The binder covered a stretch of β-strands and their adjoining loops on 1,4-dihydroxy-2-naphthoyl-CoA hydrolase from Planctomycetaceae. This surface offered exposed backbone for hydrogen bonding, along with nonpolar side chains lying among lysines and arginines. All structures and outcomes here were computed, not measured, and real binding may differ.

Target sequence: MSDKISTYVHRRQVQFSETDMAGIVHFAQFYRYMEEAEHAFLRSVGLSVMMHNADGSILGWPRVRCQCGFKAPAFFEDQLDIEVRVQRIGVKSLTLDFIVTRDDGPEANGGRPTLIAEGSMKTVACTFTPDRKMTSVPVPEAFLSRVEEAGE

Starting sequence of the 88-residue minibinder: SIFEEYGFKPIEYEGYDEAYEKENEEKDAKAIILAYKNEDGDWIYLSELLYKNEDGEFAPLYDGPNFVPLAGYTAEMVLDLVLAALND

Structure prediction before any mutation:
């Protein structure tokens, strides 16, 4: 029915440089994980967080709100799934929700992934001229034709 | 300030030189802008949007760090961004 998508799962493994001496992921890394997942989501539908317009301006998505709740530690070499959900598409803004889980394998935790973190990000569609003047704009049609709110 | 001209009300916020808040028309969202001067005298802004929870109180959705730094943005840019998000 709909060709638009509303969710995407980005999978990545925890790298050593992301952890402290105990092998625990530093909390600041989760904001990077959410950004990676946002970028991967957009690429999956042929879009990008930075798109060049024919007139030389650039479409970007400055963040206005970014929140994360930390539920459990993640460790070096953990396999993380970061689910991105389109929570809301406003006139000029996009709200994405994030759920970070660890895949412990089928024999751990009853085969259920462990909730590591949750997040939410609100960004505003903006054009930037080559001299760095910025103006907020309506969410582009290229985006509206490819993504939709997840509903719930 | 430019924020007051667009309906923000000044508030006190510990640790910052200036702070402002504004509710949307529906009164179900509230924006907060924080500002401080760096060592060079440049203003640095941060933004936050809060929504009403089930108890009717404006609160963050999660308990981690909230405010988004908008370093390098002018007051006019910050106003544009925050109003666009608040009015959505």

The binder's third strand and the long loop after it ran along target residues R63 to G69. Its second helix lay over target P62, V124 and M134, and its last residue reached the target loop around G90. Each swap was made in the binder and compared with the current lead, initially the starting design.

## Variant 1: L81->Y

Predicted affinity after L81->Y stood below that of the current lead. In the second helix, leucine had nestled against target P62, V124 and M134. Tyrosine kept the last two, reached target V64 and hydrogen-bonded to the backbone of target R63, but it left P62. Binder A84 and A85 also lost packing against the target, suggesting that the ring was too bulky for the helix to sit closely.

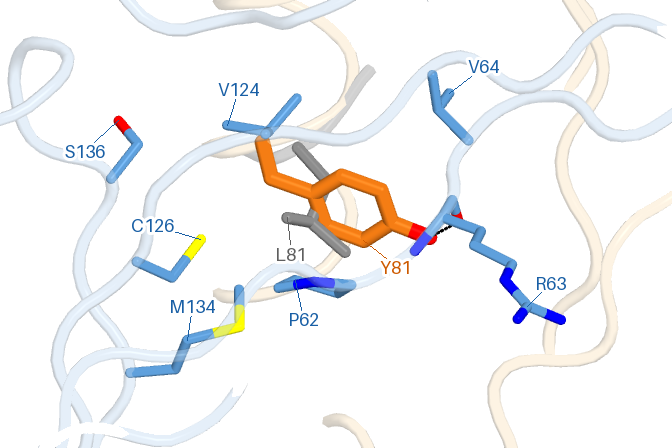
L81->Y near target P62, R63, V64, V124 and M134, with the old side chain gray, the new one orange and target residues blue. In every panel, a dashed line is a polar contact in that particular model; a bond that most other predictions lack is treated as absent in the text.

## Variant 2: Y62->F

The Y62->F variant was compared with the current lead, and its predicted binding was judged equivalent. Both rings at this loop position lay across target Q67, C68, G69, E118 and G119. Glycines have no side chain and leave room for a flat ring, so the ring probably mattered more than its hydroxyl. The lead kept tyrosine.

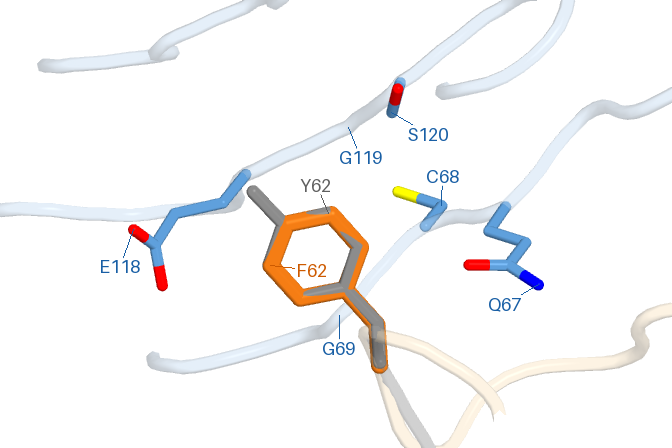
Y62->F beside target Q67, C68, G69, E118 and G119.

## Variant 3: A85->N

A85->N was expected to weaken binding. Alanine, in the second helix, had touched target V64 and K122, with a backbone hydrogen bond to the lysine. Asparagine preserved these contacts and added another bond to K122. However, binder S47, E48 and L49 all lost contacts with the target strand, so the larger polar group may have disturbed the neighboring fit.

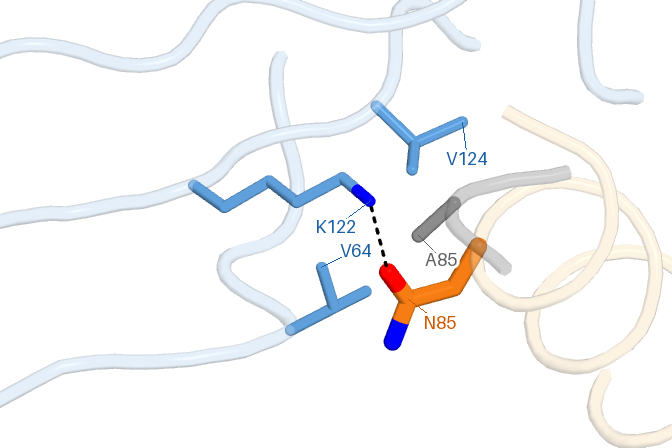
A85->N among target V64, K122 and V124.

## Variant 4: Y73->Q

In the prediction, Y73->Q made the binder hold the target less well. The loop tyrosine had rested on target P62 and M134, whereas glutamine found no lasting contact. A flexible, polar amide was probably a poor cover for these nonpolar side chains.

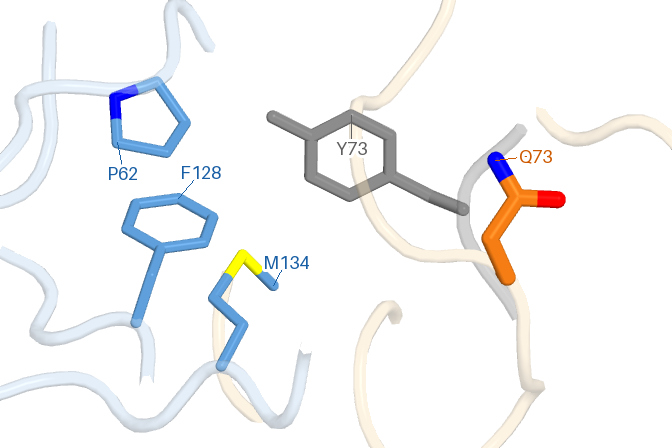
Y73->Q near target P62, F128 and M134.

## Variant 5: A85->S

With A85->S, computed affinity decreased relative to the current lead. Serine retained alanine's contacts with target V64 and K122, and binder P65 gained packing on target Y31, so the contacts did not explain the decline. Serine and asparagine are both more polar than alanine and less favorable in a helix, and either property could account for their shared outcome.

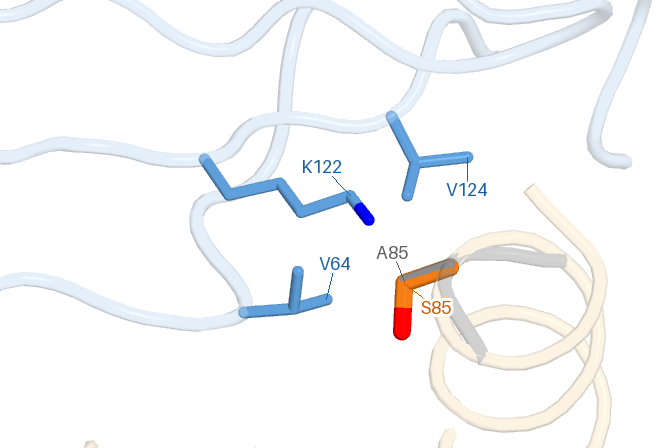
A85->S among target V64, K122 and V124.

## Variant 6: D88->Y

After D88->Y, modelled affinity fell below that of the current lead. The terminal aspartate had hydrogen-bonded to the backbone of target V91, K92 and S93, to the S93 side chain and, through its own backbone, to target R88. Tyrosine merely leaned on target R88 and G90. A carboxylate is well suited to accepting bonds from a loop's backbone amides, and losing this network was the likely cost.

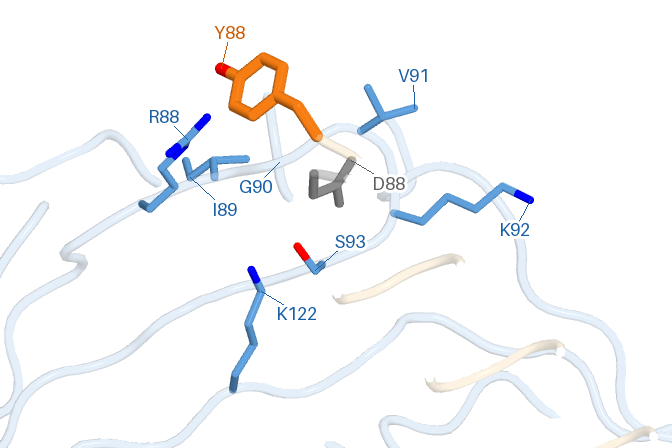
D88->Y at target R88, G90, V91, K92 and S93.

## Variant 7: L70->Q

Set against the current lead, L70->Q was predicted to bind about equally well. The loop leucine had only grazed target R63, while glutamine hydrogen-bonded to that residue's backbone. Elsewhere, binder P65 gained packing on target Y31, but binder E48 and V68 lost contacts with target Q67 and C66, respectively. These changes may have offset one another, and the swap was not kept.

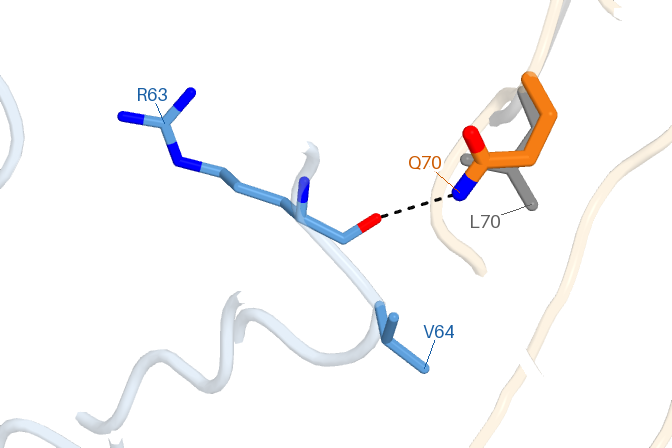
L70->Q beside target R63 and V64.

## Variant 8: Y73->I

Y73->I was expected to leave binding much as it was. Isoleucine only brushed target M134 and no longer reached target P62, though binder M77 gained contact with target K133. Since glutamine had fared worse here, nonpolar character seemed more important than the aromatic ring itself. Tyrosine stayed in the lead.

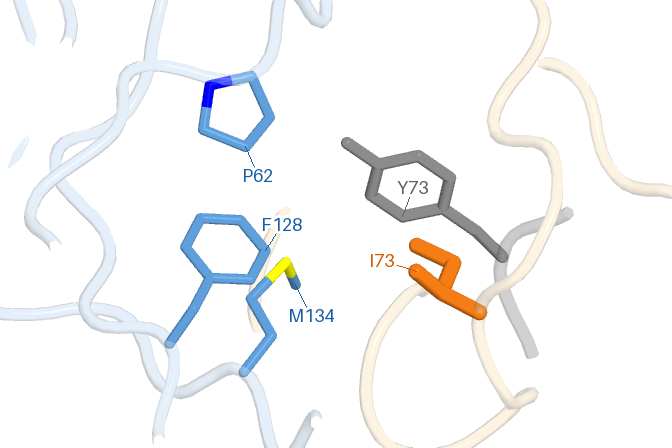
Y73->I near target P62, F128 and M134.

## Variant 9: D88->L

The D88->L swap gave a binder predicted to hold the target more weakly. Leucine made only glancing contact with target R88, G90, S93 and K122, and aspartate's hydrogen bonds disappeared. New contacts from binder Y51, Y62 and N66 came with losses elsewhere. Leucine resembles aspartate in its branching but, like tyrosine, lacks the carboxylate, which pointed again to that group's importance.

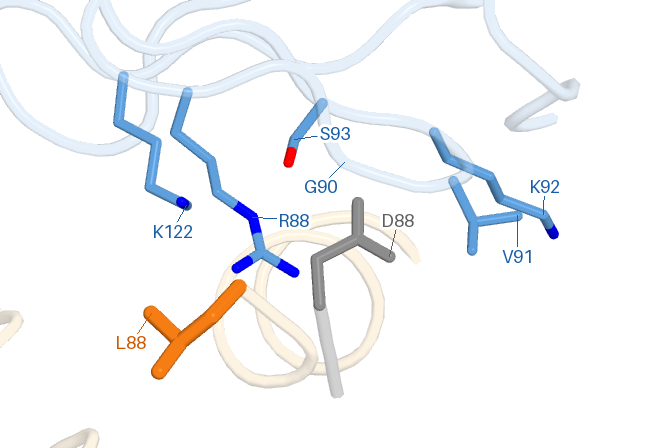
D88->L at target R88, G90, V91, K92, S93 and K122.

## Variant 10: E12->D

For E12->D, computed affinity matched that of the current lead. Neither residue in this binder loop made steady contact with the target. Shortening the side chain while preserving its charge presumably changed little at the interface, and the lead retained glutamate.

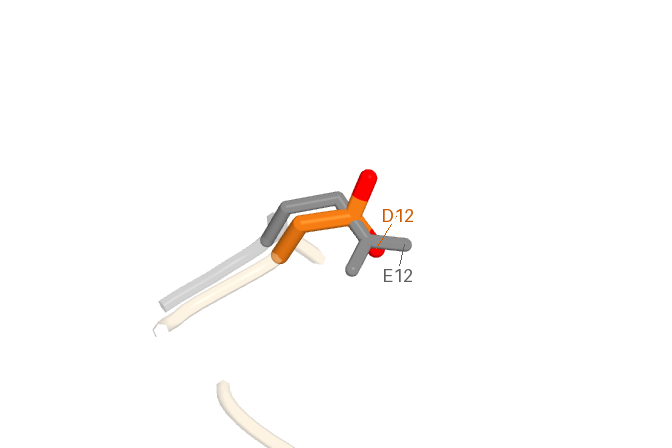
E12->D, with no target residue close enough to be drawn.

## Variant 11: V82->M

Predicted affinity after V82->M was roughly level with that of the current lead. From the second helix, methionine settled against target V64, which valine had scarcely reached. Meanwhile, binder A84 and A85 lost packing on target V124 and K122, respectively. The longer side chain seemed to trade one contact for others, and it was not carried forward.

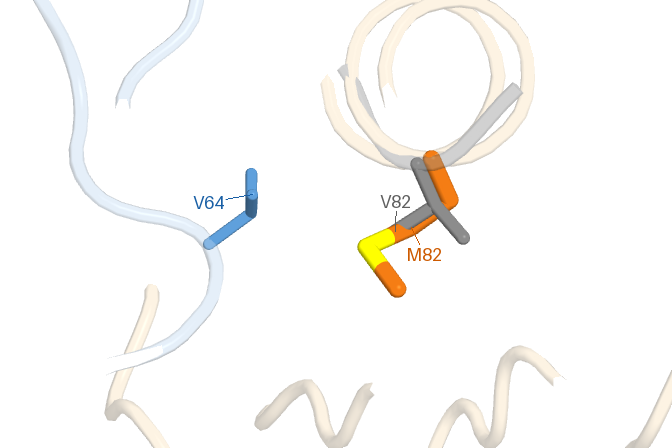
V82->M beside target V64.

## Variant 12: P65->E

The P65->E variant was judged, by prediction, to bind better than the current lead. The backbone of the loop proline had hydrogen-bonded to target Y31, yet glutamate had no steady target contact, so the contacts did not account for the gain. Removing proline may have relaxed the loop, or the negative charge may have suited the target's basic residues at a distance. This variant became the current lead.

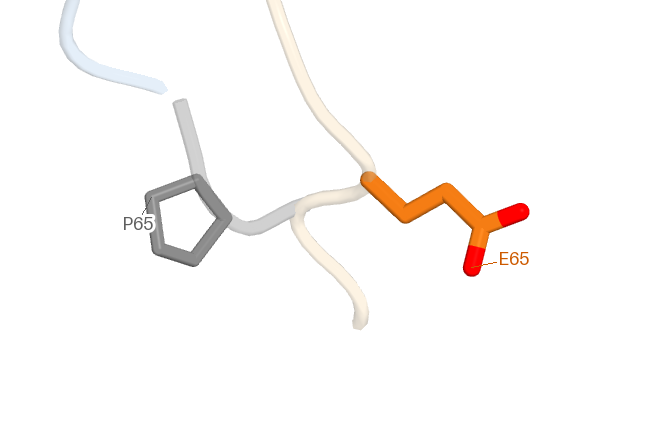
P65->E, with the old binder laid onto the new pose and no target residue close enough to be drawn.

## Variant 13: S47->V

S47->V was expected to improve binding. In the third strand, serine had hydrogen-bonded to the backbone of target V64, whereas valine packed against that residue. Valine favors β-strands and is a natural partner for another nonpolar side chain. These advantages apparently outweighed the missing bond and some lost packing by binder Y62, V68 and A85. The swap joined P65->E in the current lead.

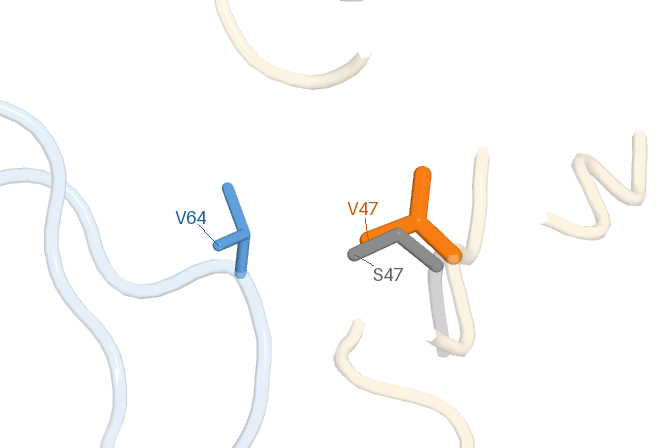
S47->V against target V64.

## Variant 14: G15->D

As modelled, G15->D made no appreciable difference to how well the binder held the target. Neither glycine nor aspartate at this loop position engaged the target steadily. Extra negative charge was evidently not enough in itself, at least here, and the lead kept glycine.

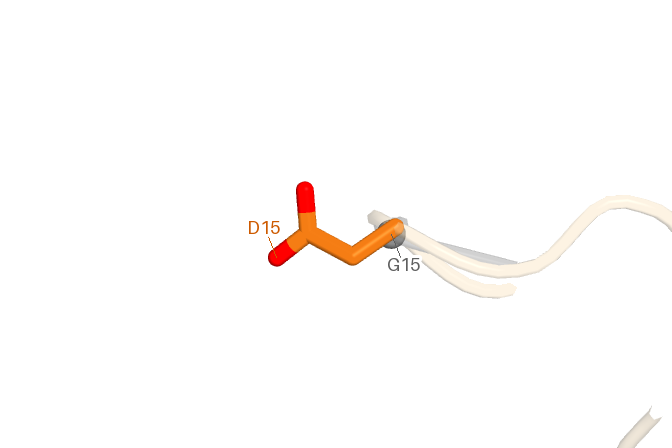
G15->D, with no target residue close enough to be drawn.

## Variant 15: P69->E

With P69->E, predicted affinity increased relative to the current lead. Neither residue had a steady target contact, leaving no direct explanation. The position did follow binder V68, which lay against the target segment bearing R63 and R65, so attraction to those arginines or a more accommodating loop was plausible. The swap was added to the current lead.

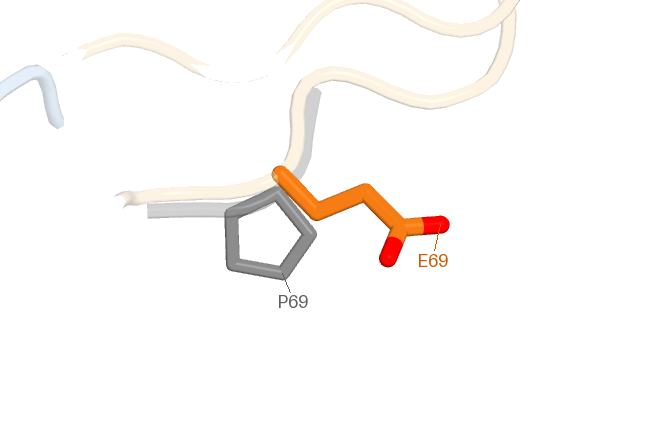
P69->E, with no target residue close enough to be drawn.

## Variant 16: L61->I

Computed affinity after L61->I stood about level with that of the current lead. Both loop residues hydrogen-bonded to target Q67 through their backbone. Isoleucine also lay against target R65 and Q67, and binder Y62 regained contact with target G119. The added packing brought no clear benefit, perhaps because the shared backbone bond was this position's main contribution. Leucine was retained.

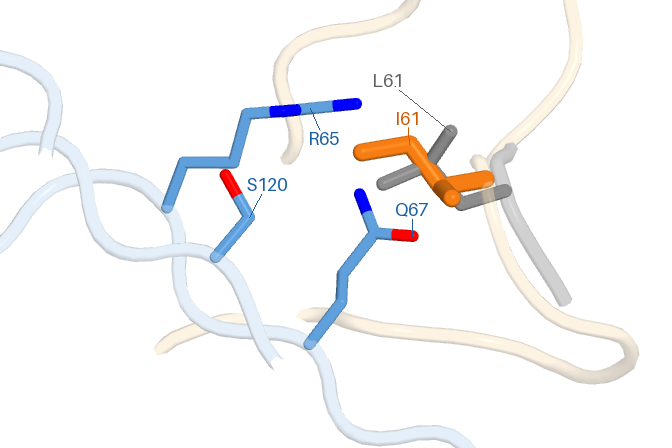
L61->I near target R65, Q67 and S120.

## Variant 17: K27->R

Compared with the current lead, K27->R was predicted to bind equivalently. The loop lysine had made no lasting target contact, while arginine brought its positive charge close to target R88. Any repulsion may have been mild, or balanced by binder A85 touching target V64. The swap was not adopted.

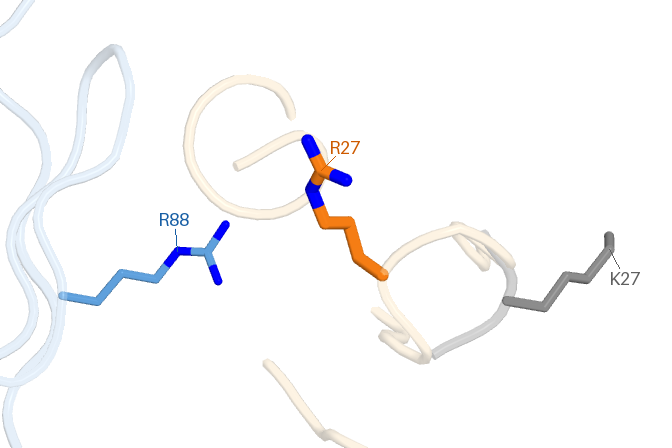
K27->R near target R88, with the old binder laid onto the new pose.

## The resulting design

The best design overall was variant 15, carrying S47->V/P65->E/P69->E. It was predicted to bind far better than the starting design, and its interface was modelled with confidence.

Final sequence: SIFEEYGFKPIEYEGYDEAYEKENEEKDAKAIILAYKNEDGDWIYLVELLYKNEDGEFAPLYDGENFVELAGYTAEMVLDLVLAALND

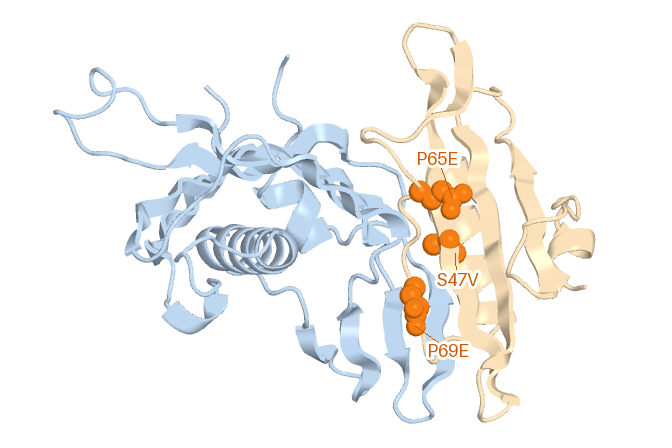
The whole final complex, with the target pale blue, the binder pale orange and side chains that differ from the start shown as orange spheres.

## What this target wanted from a binder

The predictions favored a nonpolar center flanked by hydrogen bonds. Binder position 81 was better served by leucine than by bulky tyrosine against target P62, V124 and M134, and position 47 by valine than by serine against target V64. Binder position 85 favored small, nonpolar alanine, while position 73 accepted tyrosine or isoleucine near target M134. At binder position 62, either aromatic ring tested suited the surface around target G69.

Among the polar contacts, the predictions most clearly favored binder D88, whose carboxylate suited the target loop from G90 to S93. The final model also retained backbone bonds from binder L49 and L61 to target R65 and Q67, and bonds from binder Y51 and D80 to target K122 and S136, although none was tested in isolation. Glutamate was preferred to proline at binder loop positions 65 and 69, for reasons that direct contacts did not reveal.

The changes to avoid, according to the predictions, were a large ring at binder position 81, polar side chains such as glutamine at 73 or serine and asparagine at 85, and uncharged, hydrophobic replacements for D88. An added hydrogen bond or packing contact was no guarantee of better predicted binding, particularly when neighboring residues lost their own hold on the target.